The target is a HicB-like antitoxin of toxin-antitoxin system domain-containing protein, from Aurantimonadaceae.

Target sequence: MNQYQIMIAPLTEADGGGYVAYIPDLQGCMSDGESPEEALANLRDAYSEWIDTYEKLGREVPKPGTYGRAMQAKSREIADRFEKLDAEVKDLQEKAEHFSAWLRFSELTGVDPGGPLPPEFVSKTC

Starting binder sequence: QSANERKLTRYLRAVYRFIRNRAEDGDRDDEGLPVFIEVAVRWAAKRFGLSEEEARELLEEYGPKFAEEEAAAQ

Here is the predicted structure of the unmutated complex.
């Protein structure tokens, strides 16, 4: 396990105190202890169990750095989704402004706004 | 409660938080369940002297309790 990044952090009293230790590249490879040294020693044992379990299941052990690359890819995917949502919000705002102008036109001219909506206000999805 | 119960609860809480944070991104079995749950069950059983069935039942029992704790701490 010396090729993997190891994380050790204190826990609050509400979380039971002590320390948690884990390997981000190996999902669920974690343990805890009353000191950083104890948490690390328990993590070594959890790592052995993690390897045995994955071998028993016939699953490939992730290489070091796998989690970091996956998180970068996920962050990019999320950013792309926000960009698309922002564009949708701007499009809806433009449609709402157009509809508001139509209502204002109706108020000023006495044309009944209960008539058919202009085509640009009608959803294009089936 | 006993020192062993506190240590068990601490470990189970860490597992719950990992599930909450990684549920969509993890390695999954043919039924769609996170594979690391088997790791957590086996390690808890070995560390705390439980059967794997007992460890699995505790992990399933404590999830809602931890969710309630987080909601109350807000």
């Amino acid at each position: 396990m010396n090729q993997y990044q190891i994380m050790i952090a204190p826990l609050t009293e509400a979380d039971g105190g002590g320390y948690v230790a884990y390997i981000p590249d190996l999902q669920g490879c974690m343990s805890d202890g009353e000191s950083p040294e104890e948490a690390l020693a328990n993590l070594r044992d959890a790592y052995s169990e993690w390897i045995d379990t994955y071998e028993k299941l016939g699953r490939e052990v992730p290489k070091p750095g796998t989690y970091g690359r996956a998180m970068q890819a996920k962050s990019r995917e999320i950013a792309d989704r926000f960009e698309k949502l922002d564009a949708e919000v701007k499009d809806l705002q433009e449609k709402a402004e157009h509809f508001s102008a139509w209502l204002r036109f109706s108020e000023l001219t006495g044309v009944d706004p209960g008539g058919p909506l202009p085509p640009e206000f009608v959803s294009k999805t089936c | 409660q006993s020192a062993n119960e506190r240590k068990l609860t601490r470990y189970l809480r860490a597992v719950y938080r990992f599930i909450r944070n990684r549920a969509e991104d993890g390695d999954r079995d043919d039924e769609g369940l996170p594979v690391f749950i088997e790791v957590a069950v086996r390690w808890a059983a070995k560390r705390f002297g439980l059967s794997e069935e007992e460890a699995r039942e505790l992990l399933e029992e404590y999830g809602p309790k931890f969710a309630e704790e987080e909601a109350a701490a807000q």

The structures and the binding outcomes described here are both computed, the outcomes from interface scores on predicted structures, and nothing has been measured.

The first mutant carries p.Phe18Leu, in the binder's helix 1, and is predicted to bind about as tightly as the reference, here the starting design, which stays in place. Phe18 lies against the target's Gln27, Gly28 and Met30; Leu18 keeps only Met30. Leucine is smaller but still nonpolar, which may be why so little changes.

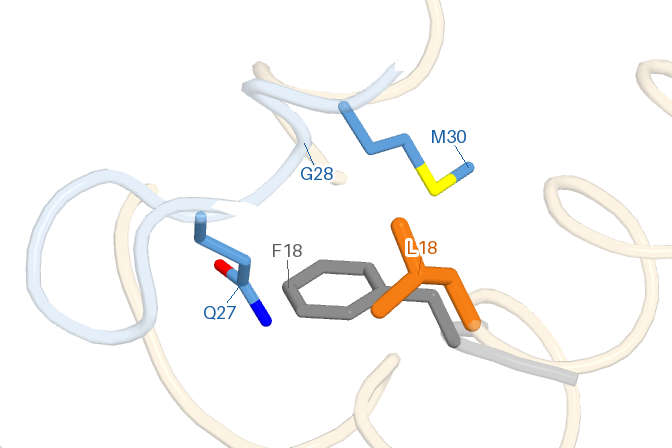
Close-up of p.Phe18Leu beside target residues Gln27, Gly28 and Met30, with the old side chain in gray, the new one in orange and the target's residues in blue. Here and below, any dashes link polar atoms that lie close in one sampled model; the text counts only contacts that most of the models share.

The next mutant, p.Asp25Asn, sits near the end of helix 1. It comes out level with the reference in the prediction, and the reference is kept. Asp25 forms a salt bridge with the target's Lys74, and its backbone hydrogen-bonds to the target's Gln27. Asn25 holds neither contact steadily. Asparagine has no charge to offer Lys74, yet the prediction hardly moves, so that salt bridge probably contributes little.

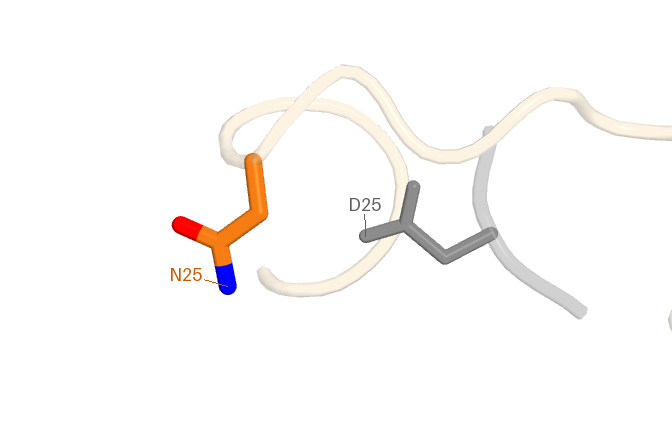
Close-up of p.Asp25Asn, with the old binder laid onto the new pose and no target residue close enough to be drawn.

With p.Tyr11Trp, in the middle of helix 1, the mutant is predicted to bind more weakly, and the reference stands. Tyr11 rests on the target's Met30 and Ser31. Trp11 makes only slight contact with these and with the target's Asp32, and binder Trp43 loses its hydrogen bond to Ser31. Tryptophan is also aromatic but bulkier, and the extra size may not suit this spot.

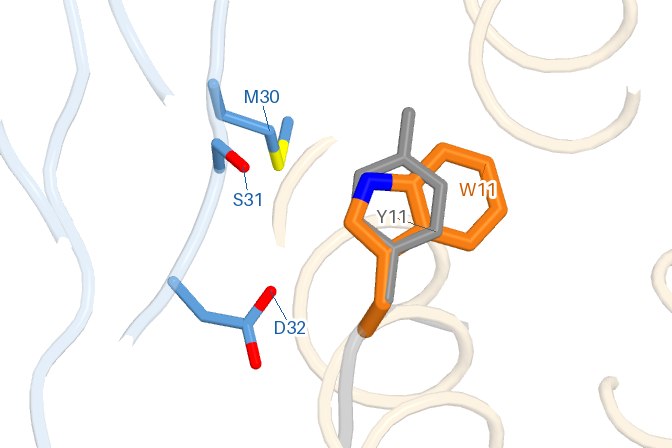
Close-up of p.Tyr11Trp beside target residues Met30, Ser31 and Asp32.

Four swaps come together in p.Ala14Asp/p.Asp27Ser/p.Arg42Met/p.Arg47Ala, and this mutant falls far behind in the prediction; the reference is unchanged. In the reference, Arg42 pairs with the target's Glu49 and also touches Thr53, Arg47 pairs with the target's Asp32, and Asp27, in the loop between the helices, pairs with the target's Arg59. Ala14 only grazes the target's Val20 and Met30. The mutant's placement is too uncertain to show what replaces these contacts. Three swaps remove a charge that faces an opposite one, a likely handicap, but the swaps can't be judged separately.

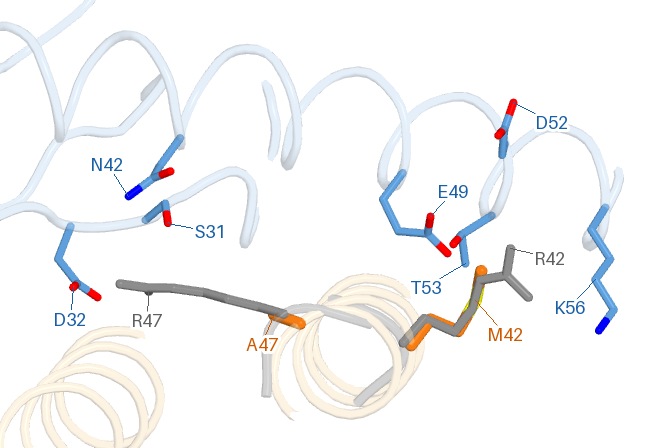
Close-up of p.Arg42Met and p.Arg47Ala, with the mutant laid onto the reference's pose, near target residues Ser31, Asp32, Asn42, Glu49, Asp52, Thr53 and Lys56.

Position 11 returns as p.Tyr11Thr. This mutant is predicted to bind much more weakly, so Tyr11 remains in the reference. The model doesn't settle on a reliable placement, and the new contacts can't be read. Threonine is small and has no aromatic ring, so it probably can't replace tyrosine's cover over the target's Met30 and Ser31.

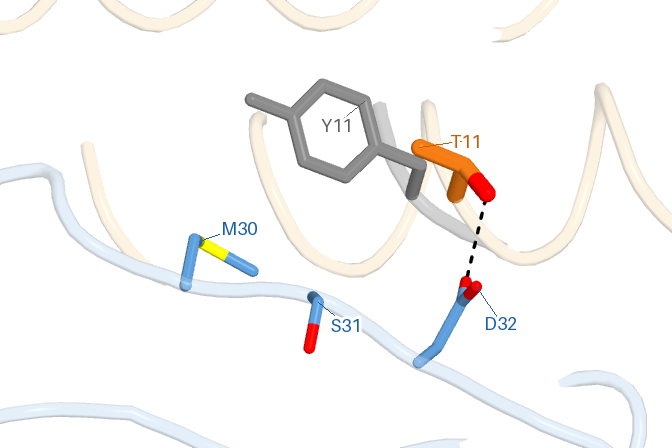
Close-up of p.Tyr11Thr beside target residues Met30, Ser31 and Asp32.

In helix 2, p.Val39Ala gives a mutant that comes out ahead in the prediction and becomes the new reference. Val39 touches the target's Trp50, Thr53 and Tyr54; Ala39 keeps Trp50 and Thr53 but gives up Tyr54. A smaller side chain may simply fit better here. Elsewhere, binder residues Ala14 and Val15 now reach the target's Met30.

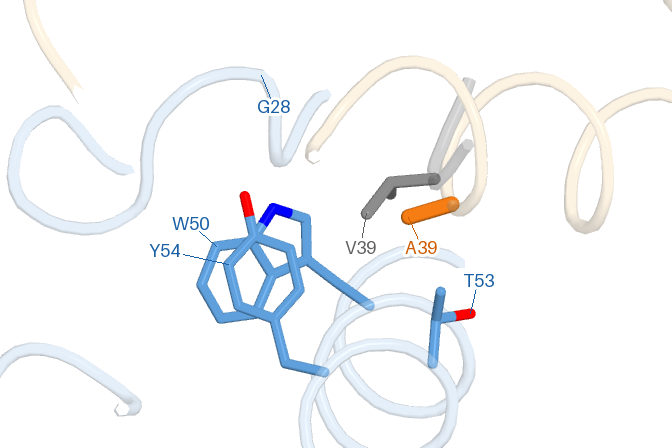
Close-up of p.Val39Ala beside target residues Gly28, Trp50, Thr53 and Tyr54.

Back in helix 1, p.Phe18Tyr is predicted to bind more weakly than the Ala39 reference, which is retained. The new side chain still lies against the target's Gln27, Gly28 and Met30, so lost contact at this position isn't the explanation. Tyrosine adds a polar hydroxyl to an otherwise similar ring, and that may be unwelcome beside Met30.

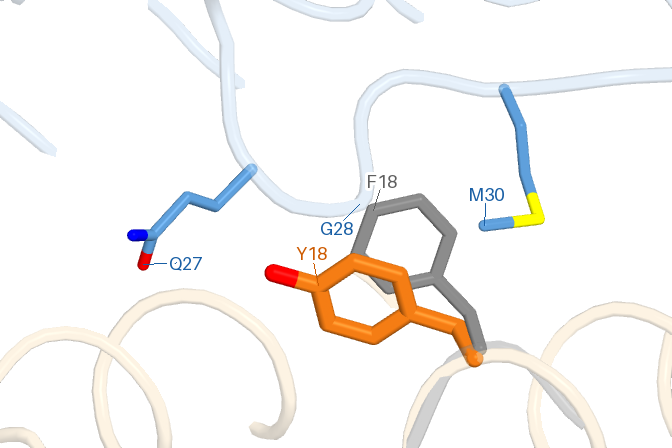
Close-up of p.Phe18Tyr beside target residues Gln27, Gly28 and Met30.

The mutant p.Arg10Trp/p.Arg17Lys/p.Val35Ile/p.Arg42Leu combines two swaps in each helix. It comes out far behind in the prediction, and the reference holds. Arg10 had paired with the target's Asp32 and Glu34; Trp10 instead covers the target's Leu11, Asp15, Val20 and Met30. Lys17 loses the salt bridge to Asp15, and Leu42 only brushes Glu49 and Thr53. Ile35 keeps Tyr54 and Arg59 and adds Leu57. The lost positive charges probably matter on this acidic surface, though no single swap can be blamed.

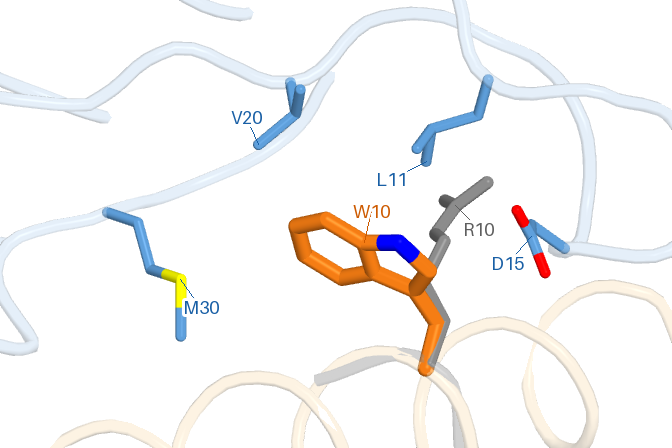
Close-up of p.Arg10Trp, with the old binder laid onto the new pose, near target residues Leu11, Asp15, Val20 and Met30.

At the start of helix 2, p.Val35Met makes a mutant that is predicted to bind more weakly, and Val35 stays in the reference. Met35 keeps the contacts with the target's Tyr54 and Arg59 and gains Leu57, so its own contacts don't explain the result. Some are lost elsewhere, including binder Arg6's hydrogen bond to the backbone of the target's Gly16.

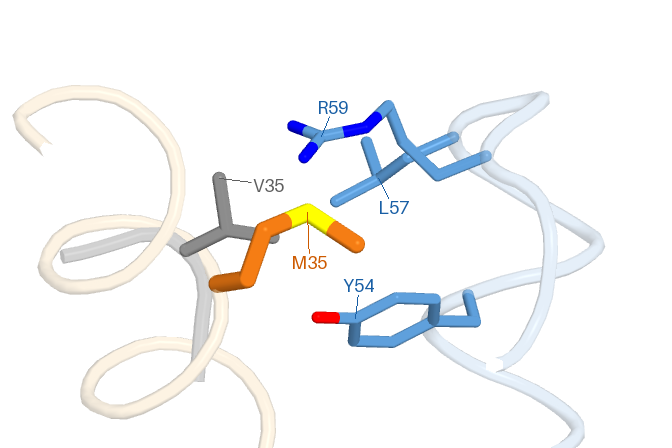
Close-up of p.Val35Met beside target residues Tyr54, Leu57 and Arg59.

Next door, p.Phe36Thr comes out far behind in the prediction and is not carried forward. Phe36 covers the target's Gln27 and Gly28, while its backbone hydrogen-bonds to Tyr54. No dependable placement emerges for Thr36. Threonine is smaller and more polar, so it likely fills this site poorly.

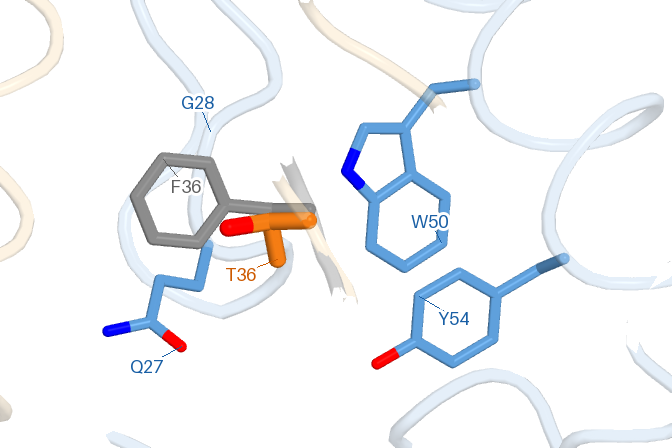
Close-up of p.Phe36Thr beside target residues Gln27, Gly28, Trp50 and Tyr54.

The mutant p.Ala14Val/p.Val35Phe/p.Phe36Asn/p.Lys46Asn is likewise predicted to bind much more weakly, leaving the reference as it was. In the reference, Ala14 touches the target's Met30, Val35 meets Tyr54 and Arg59, and Lys46 pairs with Glu49. The model places none of the replacements with confidence. Asn36 puts a polar group where Phe36 was, and Asn46 gives up a charge; both are plausible costs, but the result belongs to the group.

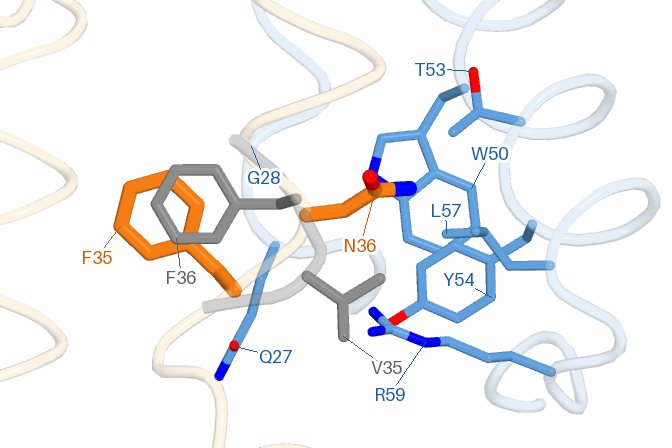
Close-up of p.Phe36Asn and p.Val35Phe near target residues Gln27, Gly28, Trp50, Thr53, Tyr54, Leu57 and Arg59.

With p.Asp25Ala, the mutant comes out behind in the prediction, and Asp25 is kept. In this reference Asp25 touches the target through a backbone hydrogen bond to Gln27, which Ala25 lacks. Asn25 lost the same bond earlier at no clear cost, so this alone doesn't account for the drop. Contacts also disappear elsewhere, among them Ala14 against Met30.

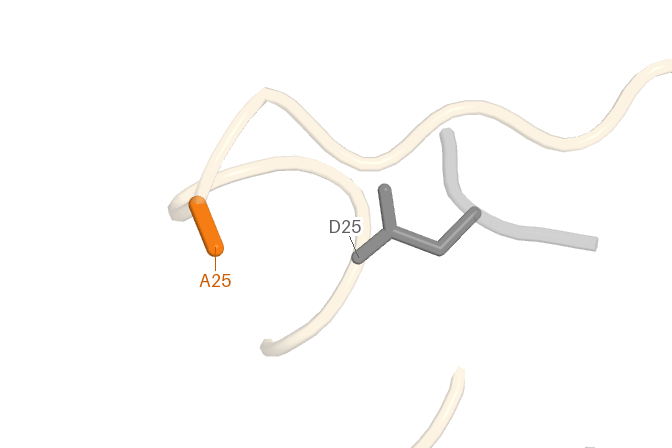
Close-up of p.Asp25Ala, with the old binder laid onto the new pose and no target residue close enough to be drawn.

Four swaps make up p.Arg17Lys/p.Val35Met/p.Phe36Ile/p.Trp43Tyr, and this mutant is predicted to bind more tightly, so it becomes the reference. Lys17 preserves the salt bridge to the target's Asp15. Met35 again adds Leu57, and Ile36 still covers Gln27. Tyr43 keeps the hydrogen bond to Ser31 and the contacts with Asp45, Ala46 and Glu49, and adds a hydrogen bond to the backbone of Asn42. Each swap broadly preserves the character of the original side chain, which may help. Met35 alone fell behind, so the gain can't be assigned to it, or to any other single swap.

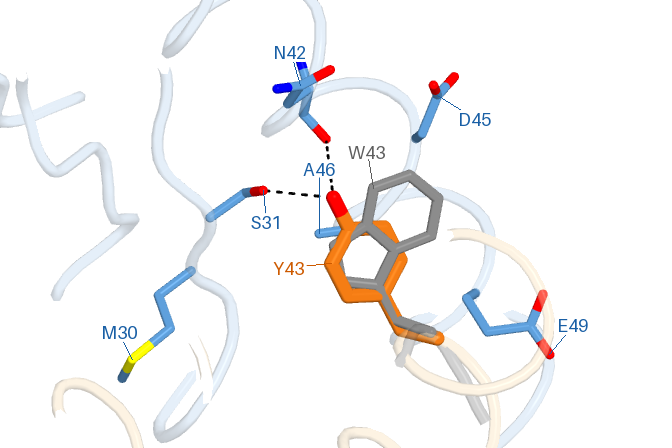
Close-up of p.Trp43Tyr near target residues Met30, Ser31, Asn42, Asp45, Ala46 and Glu49.

All in helix 2, p.Glu31Asp/p.Arg42His/p.Tyr43Ser/p.Arg47Gln leaves the mutant far behind in the prediction, and the reference stays. No trustworthy placement is available for the new side chains. Ser43 lacks the aromatic ring that rests on Asp45, Ala46 and Glu49, and Gln47 can't form the salt bridge to Asp32. Either loss could hurt, but the swaps are not separated.

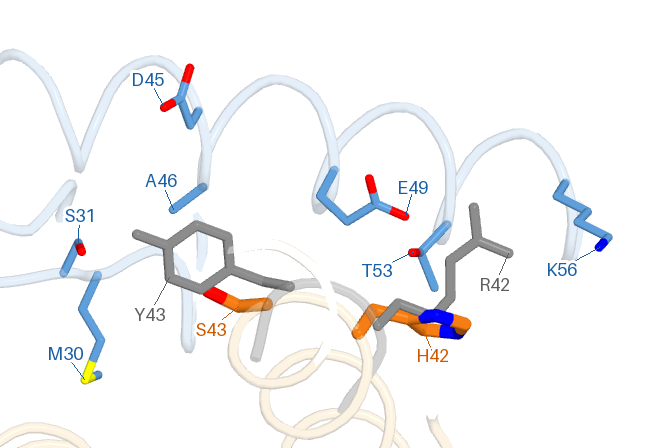
Close-up of p.Tyr43Ser and p.Arg42His, with the mutant laid onto the reference's pose, near target residues Met30, Ser31, Asp45, Ala46, Glu49, Thr53 and Lys56.

The mutant p.Asp25Trp/p.Ala39Ser/p.Arg42His/p.Arg47Tyr is also predicted to bind much more weakly, and nothing is carried forward. Trp25 reaches the target's Met71, while Ser39 only skims Gly28 and Trp50. His42 keeps Glu49 and Thr53 in contact but loses the salt bridges to Glu49 and Asp52. Tyr47 hydrogen-bonds to Asn42 and Asp45 in place of the salt bridge to Asp32. Weaker charge pairing is a reasonable suspect, shared among four swaps.

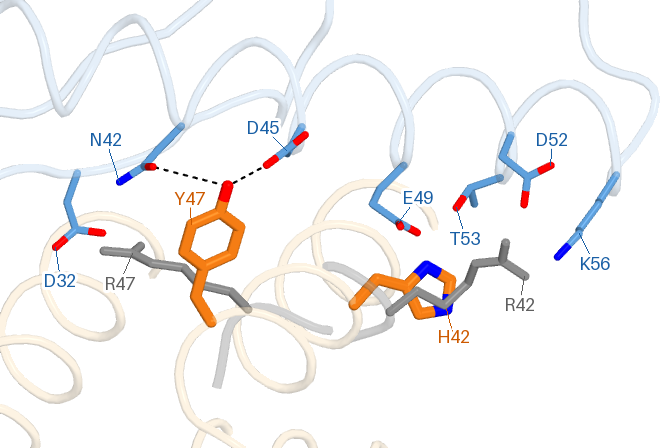
Close-up of p.Arg42His and p.Arg47Tyr near target residues Asp32, Asn42, Asp45, Glu49, Asp52, Thr53 and Lys56.

Against the current reference, p.Asp25Ala is tested again, and now the mutant comes out even in the prediction; the reference keeps Asp25. Here Asp25 only approaches the target's Lys74, and Ala25 has no steady contact. With so little to lose, a neutral result is unsurprising.

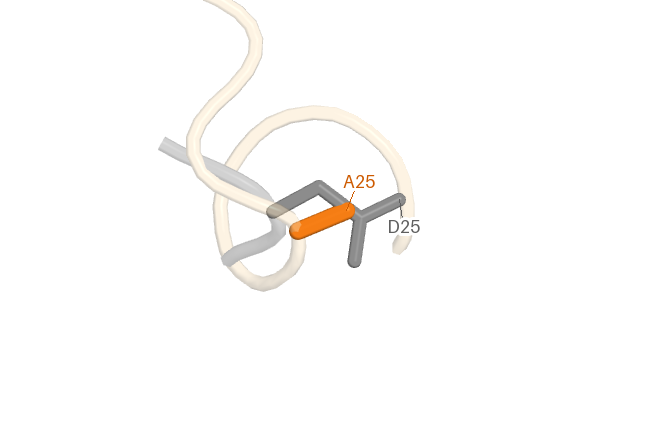
Close-up of p.Asp25Ala, with no target residue close enough to be drawn.

The best design overall is therefore the reference carrying p.Arg17Lys/p.Val35Met/p.Phe36Ile/p.Val39Ala/p.Trp43Tyr, predicted to bind more tightly than the starting design.

Final binder sequence: QSANERKLTRYLRAVYKFIRNRAEDGDRDDEGLPMIIEAAVRYAAKRFGLSEEEARELLEEYGPKFAEEEAAAQ

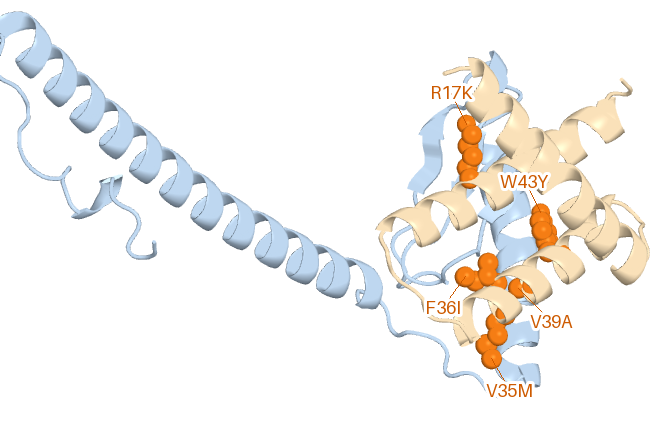
The whole final complex, with the target in pale blue, the binder in pale orange and the side chains that differ from the start as orange spheres.

For this target, the predictions favor a nonpolar strip flanked by positive charge. Position 11 does best with tyrosine over the target's Met30 and Ser31; tryptophan and threonine both fall behind. Position 18 accepts phenylalanine or leucine, but not tyrosine's added polarity. Position 36 appears to need a sizeable nonpolar side chain: phenylalanine and isoleucine both appear in leading designs, while threonine fails alone. Position 39 favors small alanine over valine beside Trp50 and Thr53.

Position 43 seems to suit an aromatic residue that can also hydrogen-bond to Ser31, though its swaps were never tested alone. The same doubt covers the arginines at 10, 42 and 47, which face the target's acidic Asp32, Glu34, Glu49 and Asp52: every mutant that replaces one falls far behind, always with other changes present. Keeping them is the safer choice, as is a positive residue at 17 facing Asp15. Methionine at 35 remains unresolved, behind alone but ahead in company. Position 25 carries little, and its swaps range from neutral to worse. What the predictions warn against most is small or polar replacements in the nonpolar strip, and giving up several charge pairs at once.